# Mutating a nanobody against a TfoX/Sxy family protein

The target is a TfoX/Sxy family protein from Actinomycetes: MGDDTADRIRAMLPVPWREKAMFGGLSFMVDDKMLLNVRRGGDLLVRVDPERSEKLVAEHGVAVAEMGAGRSMGPSWLTVPAEQFAGDEQLRVWLDEALAFNRQAVAHPRRRR

The starting nanobody, numbered sequentially along its chain: EVQLVESGGGLVQPGGSLRLSCAASGRINSNYDVGWFRQAPGQEREFVALIKLRDGSTDYSDSAKGRFTISRDNAKNTVYLQMNSLKPEDTGVYFCAAGPSTTGTNIYWGQGTQVTVSS

A model of the two together, with the target as the first chain:
């Protein structure tokens, strides 16, 4: 029996992924980059485009996650409470934001593959 | 709270080796996971390696398998990344990260250490 949130994400992801249990949660990895982490408390840690972060915080009432080190990692990392993805359409919003940011590096077709 | 300090980065020729260290202040115990991530300029931070301190199990990215080894020294509260057969594409800032394996919402990151692989 898996985590309900994780099952919902597995059903909705349109790309190949890998899962890694780390940091007390379940990280969904796309192309070896962390897309998001499903925390055991039910919240998501989501990587988003830093240029969209302020808007997302304001629109959804979520918060930037601060990850020690003092480096500018803040805007890309949002903590999303469970109530902000209770419905599948809300969860899809967060998945789409994370996937869009993940694709930005791939969307520069520099023959990287 | 946990503070992490990476060290051991530097300039090395292709084929060379480096050993990175992640020293933790005080409270990393067997209930923590510790991982290494790296970020090249203009790239997202990507996973490299993970060690679970509870049982010592490890995991690696495809690019790290066979070349990198994550390990720990519990006496020094330090996790290492041994990097062998380095390639130019391994160039980047290497960050360690730590968080509780069970219940916990905080993931702690270090400041990073630069690794440059260049002839």
């Amino acid at each position: 029996m898996g985590d309900d949130t994780a099952d919902r994400i597995r059903a909705m992801l349109p790309v190949p992924w890998r899962e890694k249990a780390m940091f007390g949660g379940l990280s969904f990895m796309v192309d070896d980059k962390m897309l998001l982490n499903v925390r055991r408390g039910g919240d998501l840690l989501v990587r988003v485009d830093p240029e969209r972060s302020e808007k997302l915080v304001a629109e959804h009432g979520v918060a930037v996650a601060e990850m020690g080190a003092g480096r500018s990692m803040g805007p890309s990392w949002l903590t999303v409470p469970a109530e902000q993805f209770a419905g599948d359409e809300q969860l899809r919003v967060w998945l789409d934001e994370a996937l869009a940011f993940n694709r930005q590096a791939v969307a520069h077709p520099r023959r990287r593959r | 709270e946990v503070q992490l300090v990476e060290s051991g980065g530097g300039l090395v020729q292709p084929g060379g080796s480096l050993r990175l260290s992640c020293a933790a202040s005080g409270r990393i115990n067997s209930n923590y996971d510790v991982g290494w991530f790296r970020q090249a300029p203009g790239q997202e931070r990507e996973f490299v390696a993970l060690i679970k301190l509870r049982d010592g199990s490890t995991d690696y990215s495809d690019s790290a398998k066979g070349r990198f080894t994550i390990s720990r020294d519990n006496a020094k509260n330090t996790v290492y990344l041994q990097m062998n057969s380095l390639k130019p594409e391994d160039t980047g800032v290497y960050f360690c990260a730590a968080g509780p394996s069970t219940t916990g919402t905080n993931i702690y990151w270090g400041q990073g250490t630069q690794v440059t692989v260049s002839s």

Every structure and binding outcome here is computed, not measured.

## D59T and I107D

The binder's D59, in CDR2, forms a salt bridge with target K20, and I107, in CDR3, packs against target F23. What do D59T and I107D do to binding?

They are predicted to impair it, leaving no reliable pose. Losing a charge pair or putting a carboxylate against an aromatic ring could each be responsible.

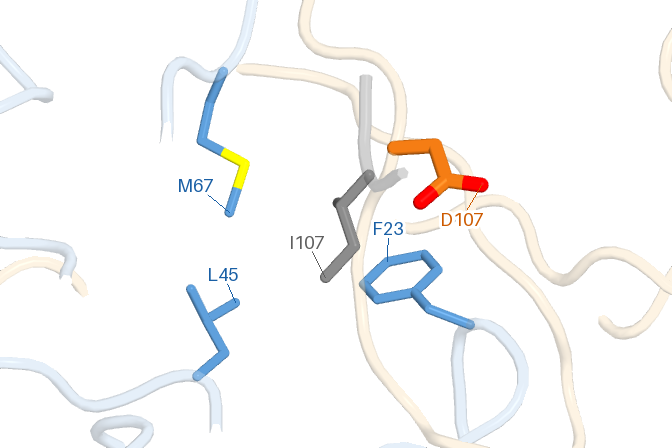
I107D laid onto the parent's pose near F23, L45 and M67, with the old side chain gray, the new one orange and target residues blue. These views use one predicted model apiece and draw its polar contacts as dashes; only those that persist from model to model count as bonds in the text.

## N31D, T105F and I107P

N31, in CDR1, has no steady contact. In CDR3, T105 grazes target R39 and I107 rests on target F23. Would N31D, T105F and I107P impair recognition?

No, predicted recognition improves greatly, and this becomes the parent. D31 stays uninvolved, F105's backbone hydrogen-bonds to R39, and P107 keeps the F23 contact. The binder's N106 and Y108 now reach target M73 and M67. Proline may stiffen the loop in a useful shape, though no mutation is isolated.

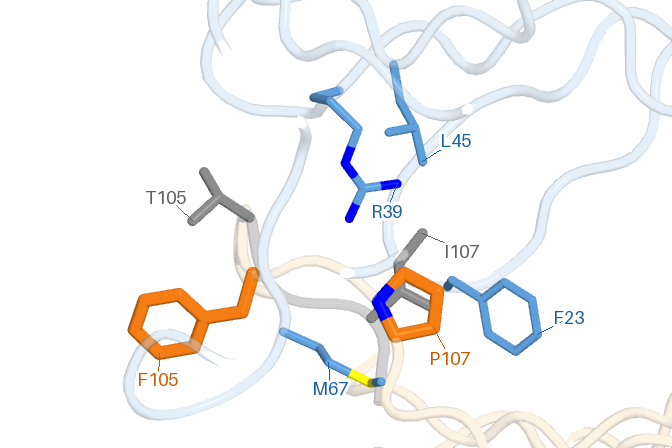
I107P and T105F beside target F23, R39, L45 and M67.

## F105W and P107M

F105 bonds to target R39 through its backbone, and P107 leans on target F23. How do F105W and P107M affect affinity?

Predicted affinity drops sharply, with no convincing pose. Both residues remain hydrophobic, so tryptophan's bulk or the loss of proline's rigidity may be the trouble.

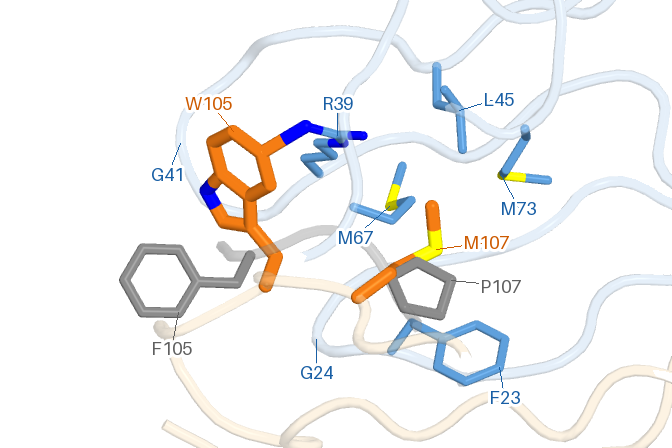
F105W and P107M near target F23, R39, L45 and M67.

## D33F, S101E and G104Y

D33, in CDR1, packs on target F23 and hydrogen-bonds to its backbone. In CDR3, S101's backbone bonds to target R40, and G104 brushes target R39 and R40. Do D33F, S101E and G104Y favour binding?

They strongly disfavour it in the prediction, which finds no dependable pose. Phenylalanine cannot make aspartate's hydrogen bond, and tyrosine may not fit where glycine sat.

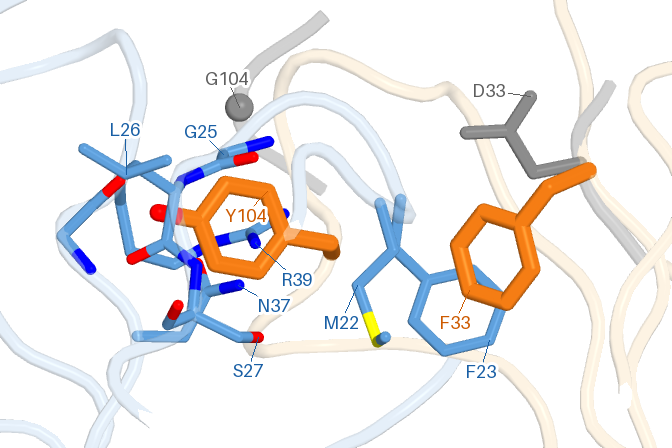
G104Y and D33F laid onto the parent's pose near target F23, N37 and R39.

## D59V, F105L and N106D

D59 pairs with target K20, and F105 bonds to target R39. N106 packs against target L45 and M73 and hydrogen-bonds to the backbone of target E66. What do D59V, F105L and N106D do to affinity?

They lower predicted affinity steeply, and the pose becomes uncertain. Valine cannot form the salt bridge, and aspartate lacks the amide that probably donates the bond to E66.

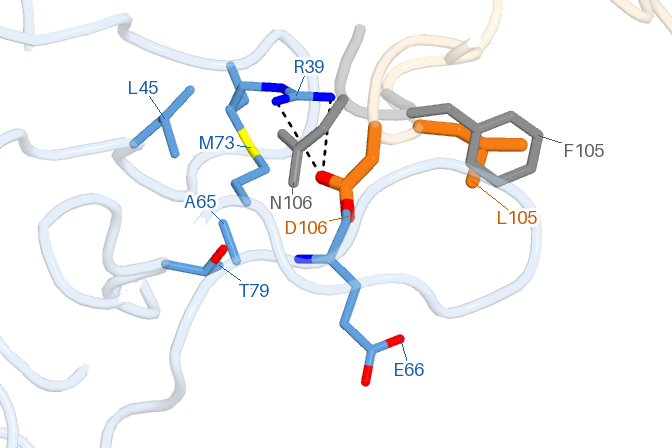
N106D and F105L near target R39, L45, E66 and M73.

## S101Y and Y108F

S101 has a backbone bond to target R40, and Y108 lies against target M67 and G68. With S101Y and Y108F, would the binder hold on more firmly?

No, it is predicted to hold about as firmly. Y101 adds contacts with target G24 and R40, and F108 also reaches target R71, but the binder's P100 loses its backbone bond to G24. The changes may cancel, and the hydroxyl at 108 looks dispensable.

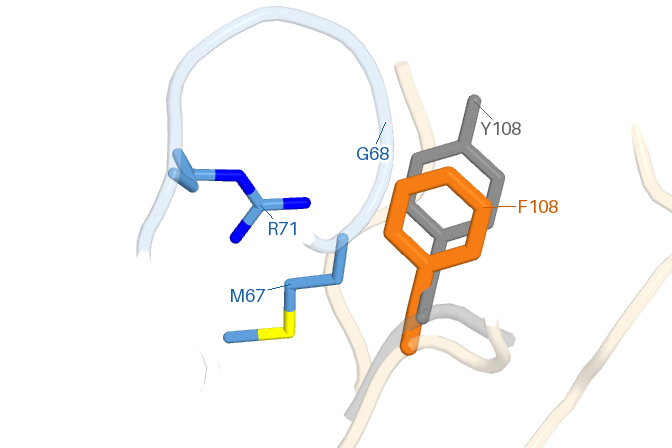
Y108F beside target M67, G68 and R71.

## S101L and T103Y

S101 bonds to target R40, while T103 only skims target F23, G24, R39 and R40. Do S101L and T103Y change binding?

They have no real predicted effect. L101 keeps the backbone bond and Y103 packs on R40, while P100's bond to G24 again disappears. This stretch of CDR3 seems to tolerate bulk without profiting from it.

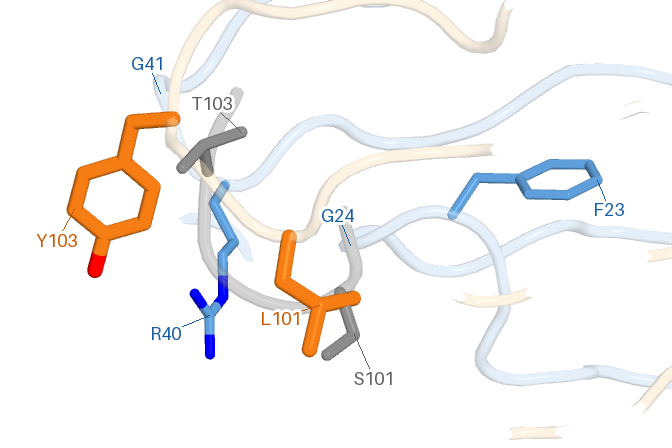
S101L and T103Y beside target F23, G24 and R40.

## S101T, T103D and F105H

S101 and F105 make backbone bonds to target R40 and R39, with T103 lightly touching both. Would S101T, T103D and F105H impair recognition?

No, predicted recognition improves, making this the parent. T101 and H105 keep those bonds, T101 adds packing on target G24, and P100's bond to G24 goes. D103 has no steady partner, though its charge might suit the nearby target arginines. The contacts don't single out a cause.

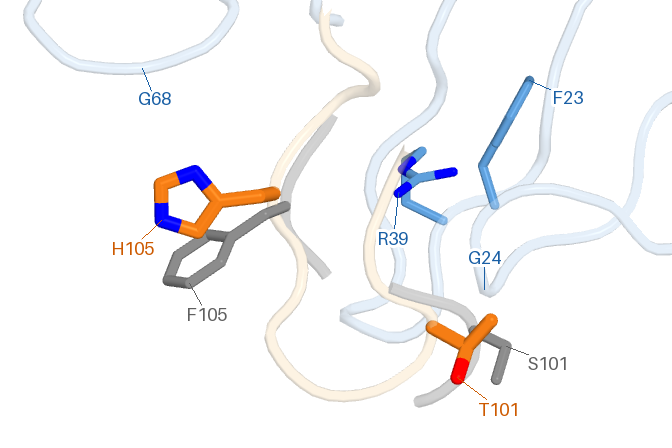
F105H and S101T beside target F23, G24 and R39.

## G104A and P107A

G104 grazes target R39, and P107 packs on target F23. How does affinity respond to G104A and P107A?

It falls heavily in the prediction, with no trustworthy pose. Glycine allows unusual backbone angles and proline restricts them, so even these small changes may reshape CDR3.

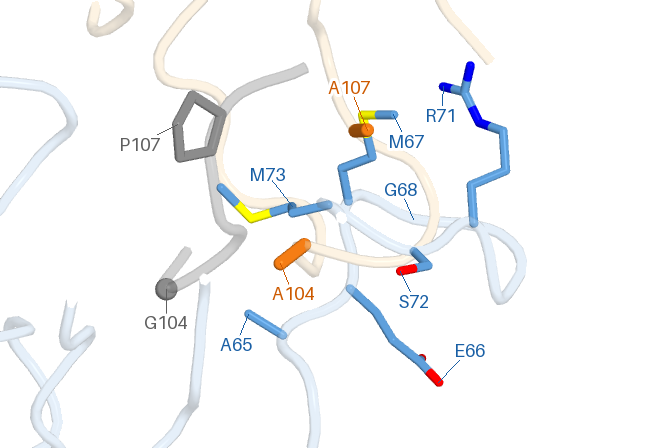
P107A and G104A laid onto the parent's pose near target E66, M67 and M73.

## G99R, P100I and T101Q

In CDR3, G99 and P100 brush target F23, while T101 packs on target G24 and bonds to target R40. Do G99R, P100I and T101Q favour binding?

They are predicted to disfavour it strongly, and no clear pose emerges. Arginine may simply be too large for a glycine's place beside F23.

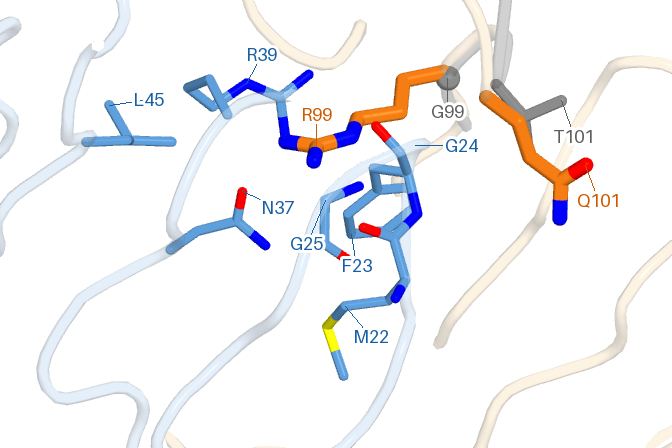
G99R and T101Q laid onto the parent's pose near target F23, G24 and R39.

## P100R and N106F

P100 lightly touches target F23 and G24. N106 bonds to the backbone of target E66 and packs on target M73. What do P100R and N106F do to affinity?

They lower predicted affinity greatly, leaving the pose unresolved. The likelier culprit is phenylalanine, which adds bulk and cannot make asparagine's hydrogen bond.

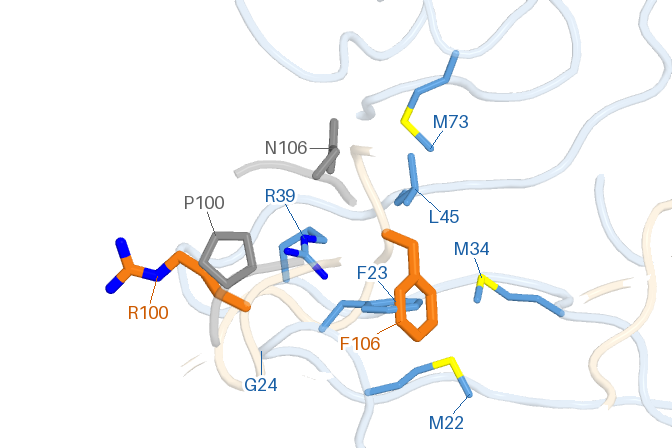
N106F and P100R laid onto the parent's pose near target F23, L45 and M73.

## A98L, G99V and N106R

A98 and G99 skim target F23, and N106 contacts target E66 and M73. Would A98L, G99V and N106R give a firmer hold?

No, the predicted hold is far weaker, without a credible pose. Three larger side chains may crowd the loop, and again both G99 and N106 are among the suspects.

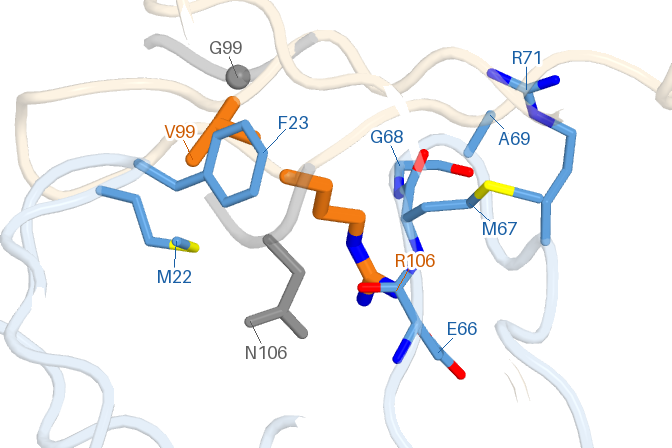
N106R and G99V laid onto the parent's pose near target F23, E66 and M67.

## K52R

K52, in CDR2, hydrogen-bonds to the backbone of target A21. What does K52R mean for binding?

It is predicted to impair it. R52 makes the same bond and keeps the positive charge, so the contacts don't explain the loss.

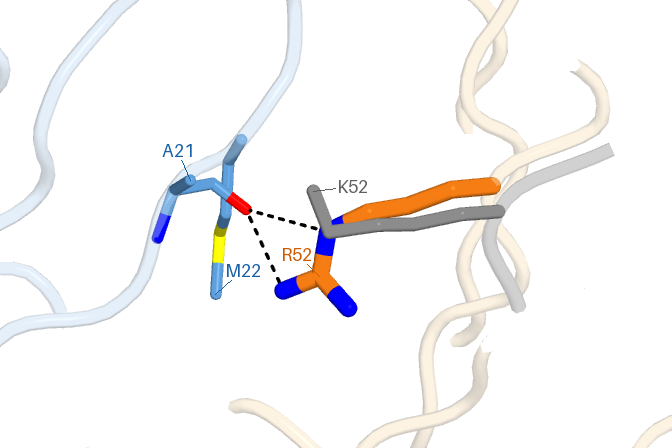
K52R beside target A21 and M22.

## D103S, H105S and P107L

D103 has no steady partner, H105 bonds to target R39, and P107 rests on target F23. Would D103S, H105S and P107L impair recognition?

Yes, predicted recognition suffers badly. S103 remains uninvolved and L107 still packs on F23, but S105 loses the R39 bond, and the binder's V2 and E44 let go of target R71 and K33. Losing the rings at 105 and 107 may shift how the binder sits.

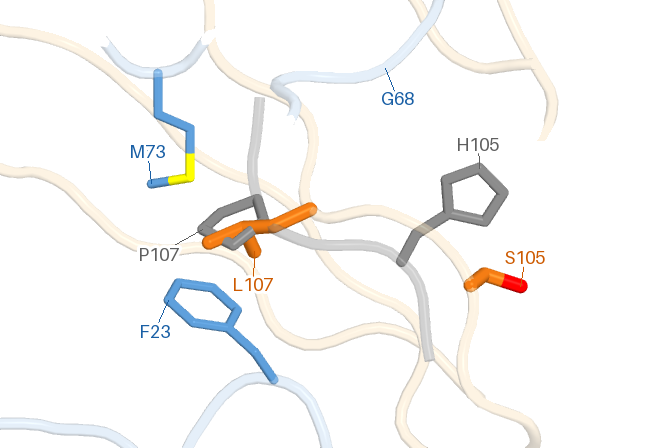
P107L and H105S near target F23, G68 and M73.

## P100R and H105F

P100 grazes target F23 and G24, and H105 has its backbone bond to target R39. What is the effect of P100R and H105F on affinity?

Predicted affinity increases, and this becomes the parent. R100 hardly touches the target. F105 keeps the R39 bond, adds a backbone bond with target F23, and nestles among target M22, F23, M34, N37, L45 and M67. The binder's Y60 and D62 also gain bonds to target K20 and D32.

This largely hydrophobic pocket should suit phenylalanine better than polar histidine. Yet F105 did not fill it in earlier designs, so replacing P100 may help the loop settle there.

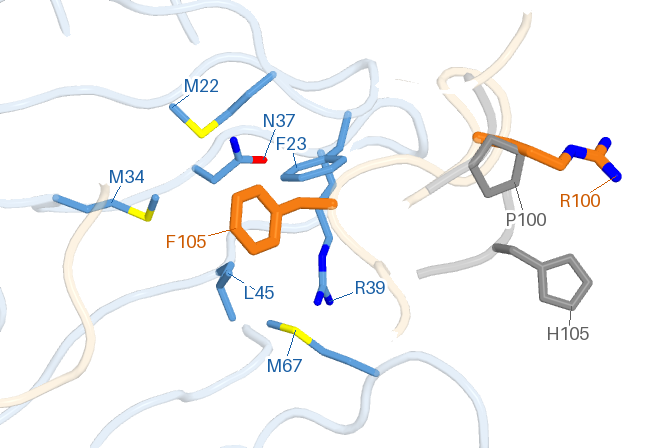
H105F and P100R, with the old binder laid onto the new pose, near target M22, F23, M34 and L45.

## T102S and P107R

T102 brushes target R40. P107 now packs on target F23 and M67 and shares a backbone bond with target G68. Do T102S and P107R favour binding?

They strongly disfavour predicted binding, and no reliable pose remains. Serine is a mild change, so a long, charged arginine against a hydrophobic patch is the more plausible cause.

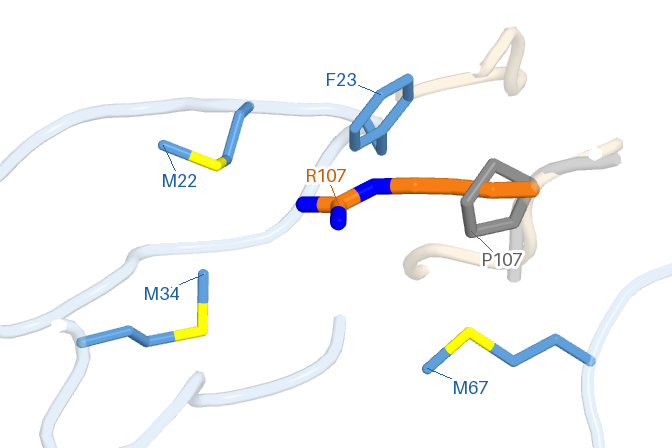
P107R laid onto the parent's pose near target F23, M34 and M67.

## L50Y, D59W and A97F

L50, in CDR2, packs on target M22 and F23, and D59 pairs with target K20. A97, at the base of CDR3, just reaches F23. What do L50Y, D59W and A97F do to affinity?

They cut predicted affinity sharply, with no convincing pose. Three aromatic rings may overfill the interface, and the salt bridge is no longer possible.

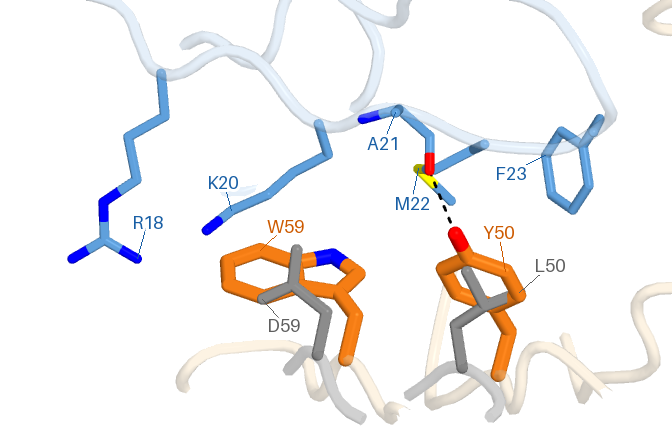
L50Y and D59W near target K20, M22 and F23.

## A97L

A97 makes only glancing contact with target F23. With A97L, would the binder hold on more firmly?

Yes, it is predicted to, and this becomes the parent. L97 packs against target F23 and M73. In the binder's framework, F37 trades F23 for target M34, and W109 gains target S72. Leucine probably fills a hydrophobic gap that alanine left open, and here the credit belongs to one mutation.

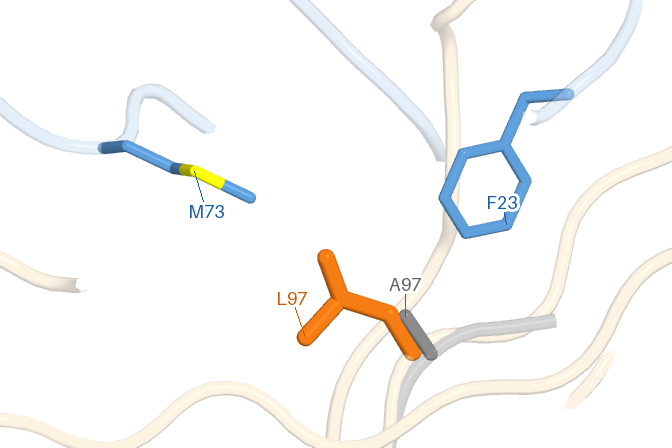
A97L beside target F23 and M73.

## L50I and T101N

L50 packs on target M22 and F23, and T101 on target F23 and G24. Do L50I and T101N alter binding?

They have no meaningful predicted effect, so the parent stays. I50 keeps both contacts, N101 touches the target more lightly, and the binder's K52 regains its bond to target A21. Either branched hydrophobic residue seems to serve at 50.

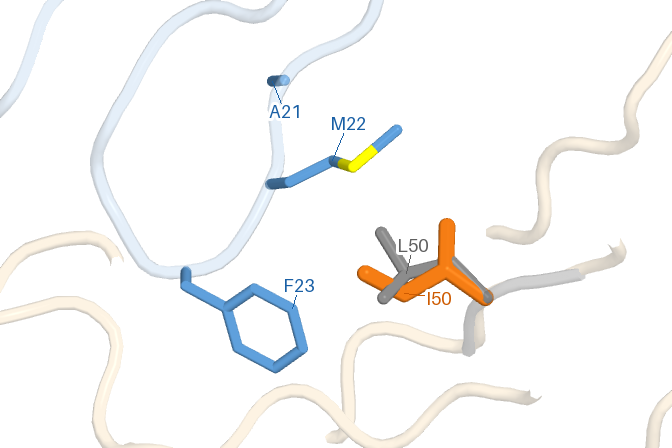
L50I beside target A21, M22 and F23.

## What this target wants from a binder

The best design is the one that added A97L: EVQLVESGGGLVQPGGSLRLSCAASGRINSDYDVGWFRQAPGQEREFVALIKLRDGSTDYSDSAKGRFTISRDNAKNTVYLQMNSLKPEDTGVYFCLAGRTTDGFNPYWGQGTQVTVSS

It carries N31D, A97L, P100R, S101T, T103D, T105F and I107P, has a confidently modelled interface, and is predicted to bind far better than the start.

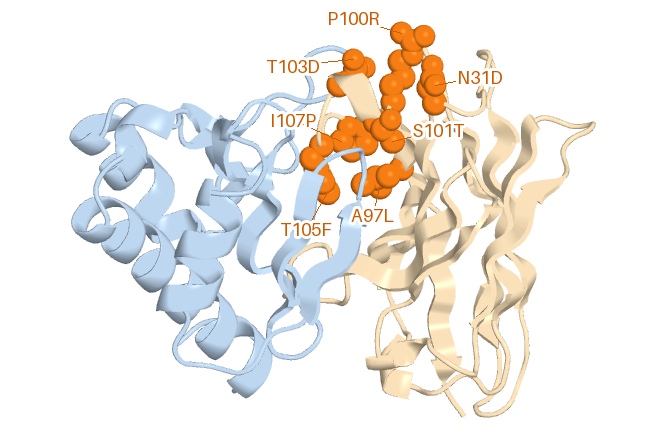
The final complex, with the target pale blue, the binder pale orange and side chains that differ from the start as orange spheres.

The predictions favour hydrophobic packing around target F23 and its neighbours M22, M34, L45, M67 and M73. On the binder, that means phenylalanine in the pocket at 105, leucine at 97, proline at 107, and leucine or isoleucine at 50. Framework residues F37, F47 and W109 extend this surface.

They also favour keeping the binder's polar anchors: D33 to the backbone of target F23, D59 to target K20, and lysine over arginine at 52. Positions 101 and 103 accept varied side chains, and 108 takes tyrosine or phenylalanine.

The changes to avoid are enlarging G99 or G104, replacing D59, N106 or P107, and adding several bulky residues at once. All of these were tried only alongside other mutations, so the predictions warn against them without fixing the blame on any one.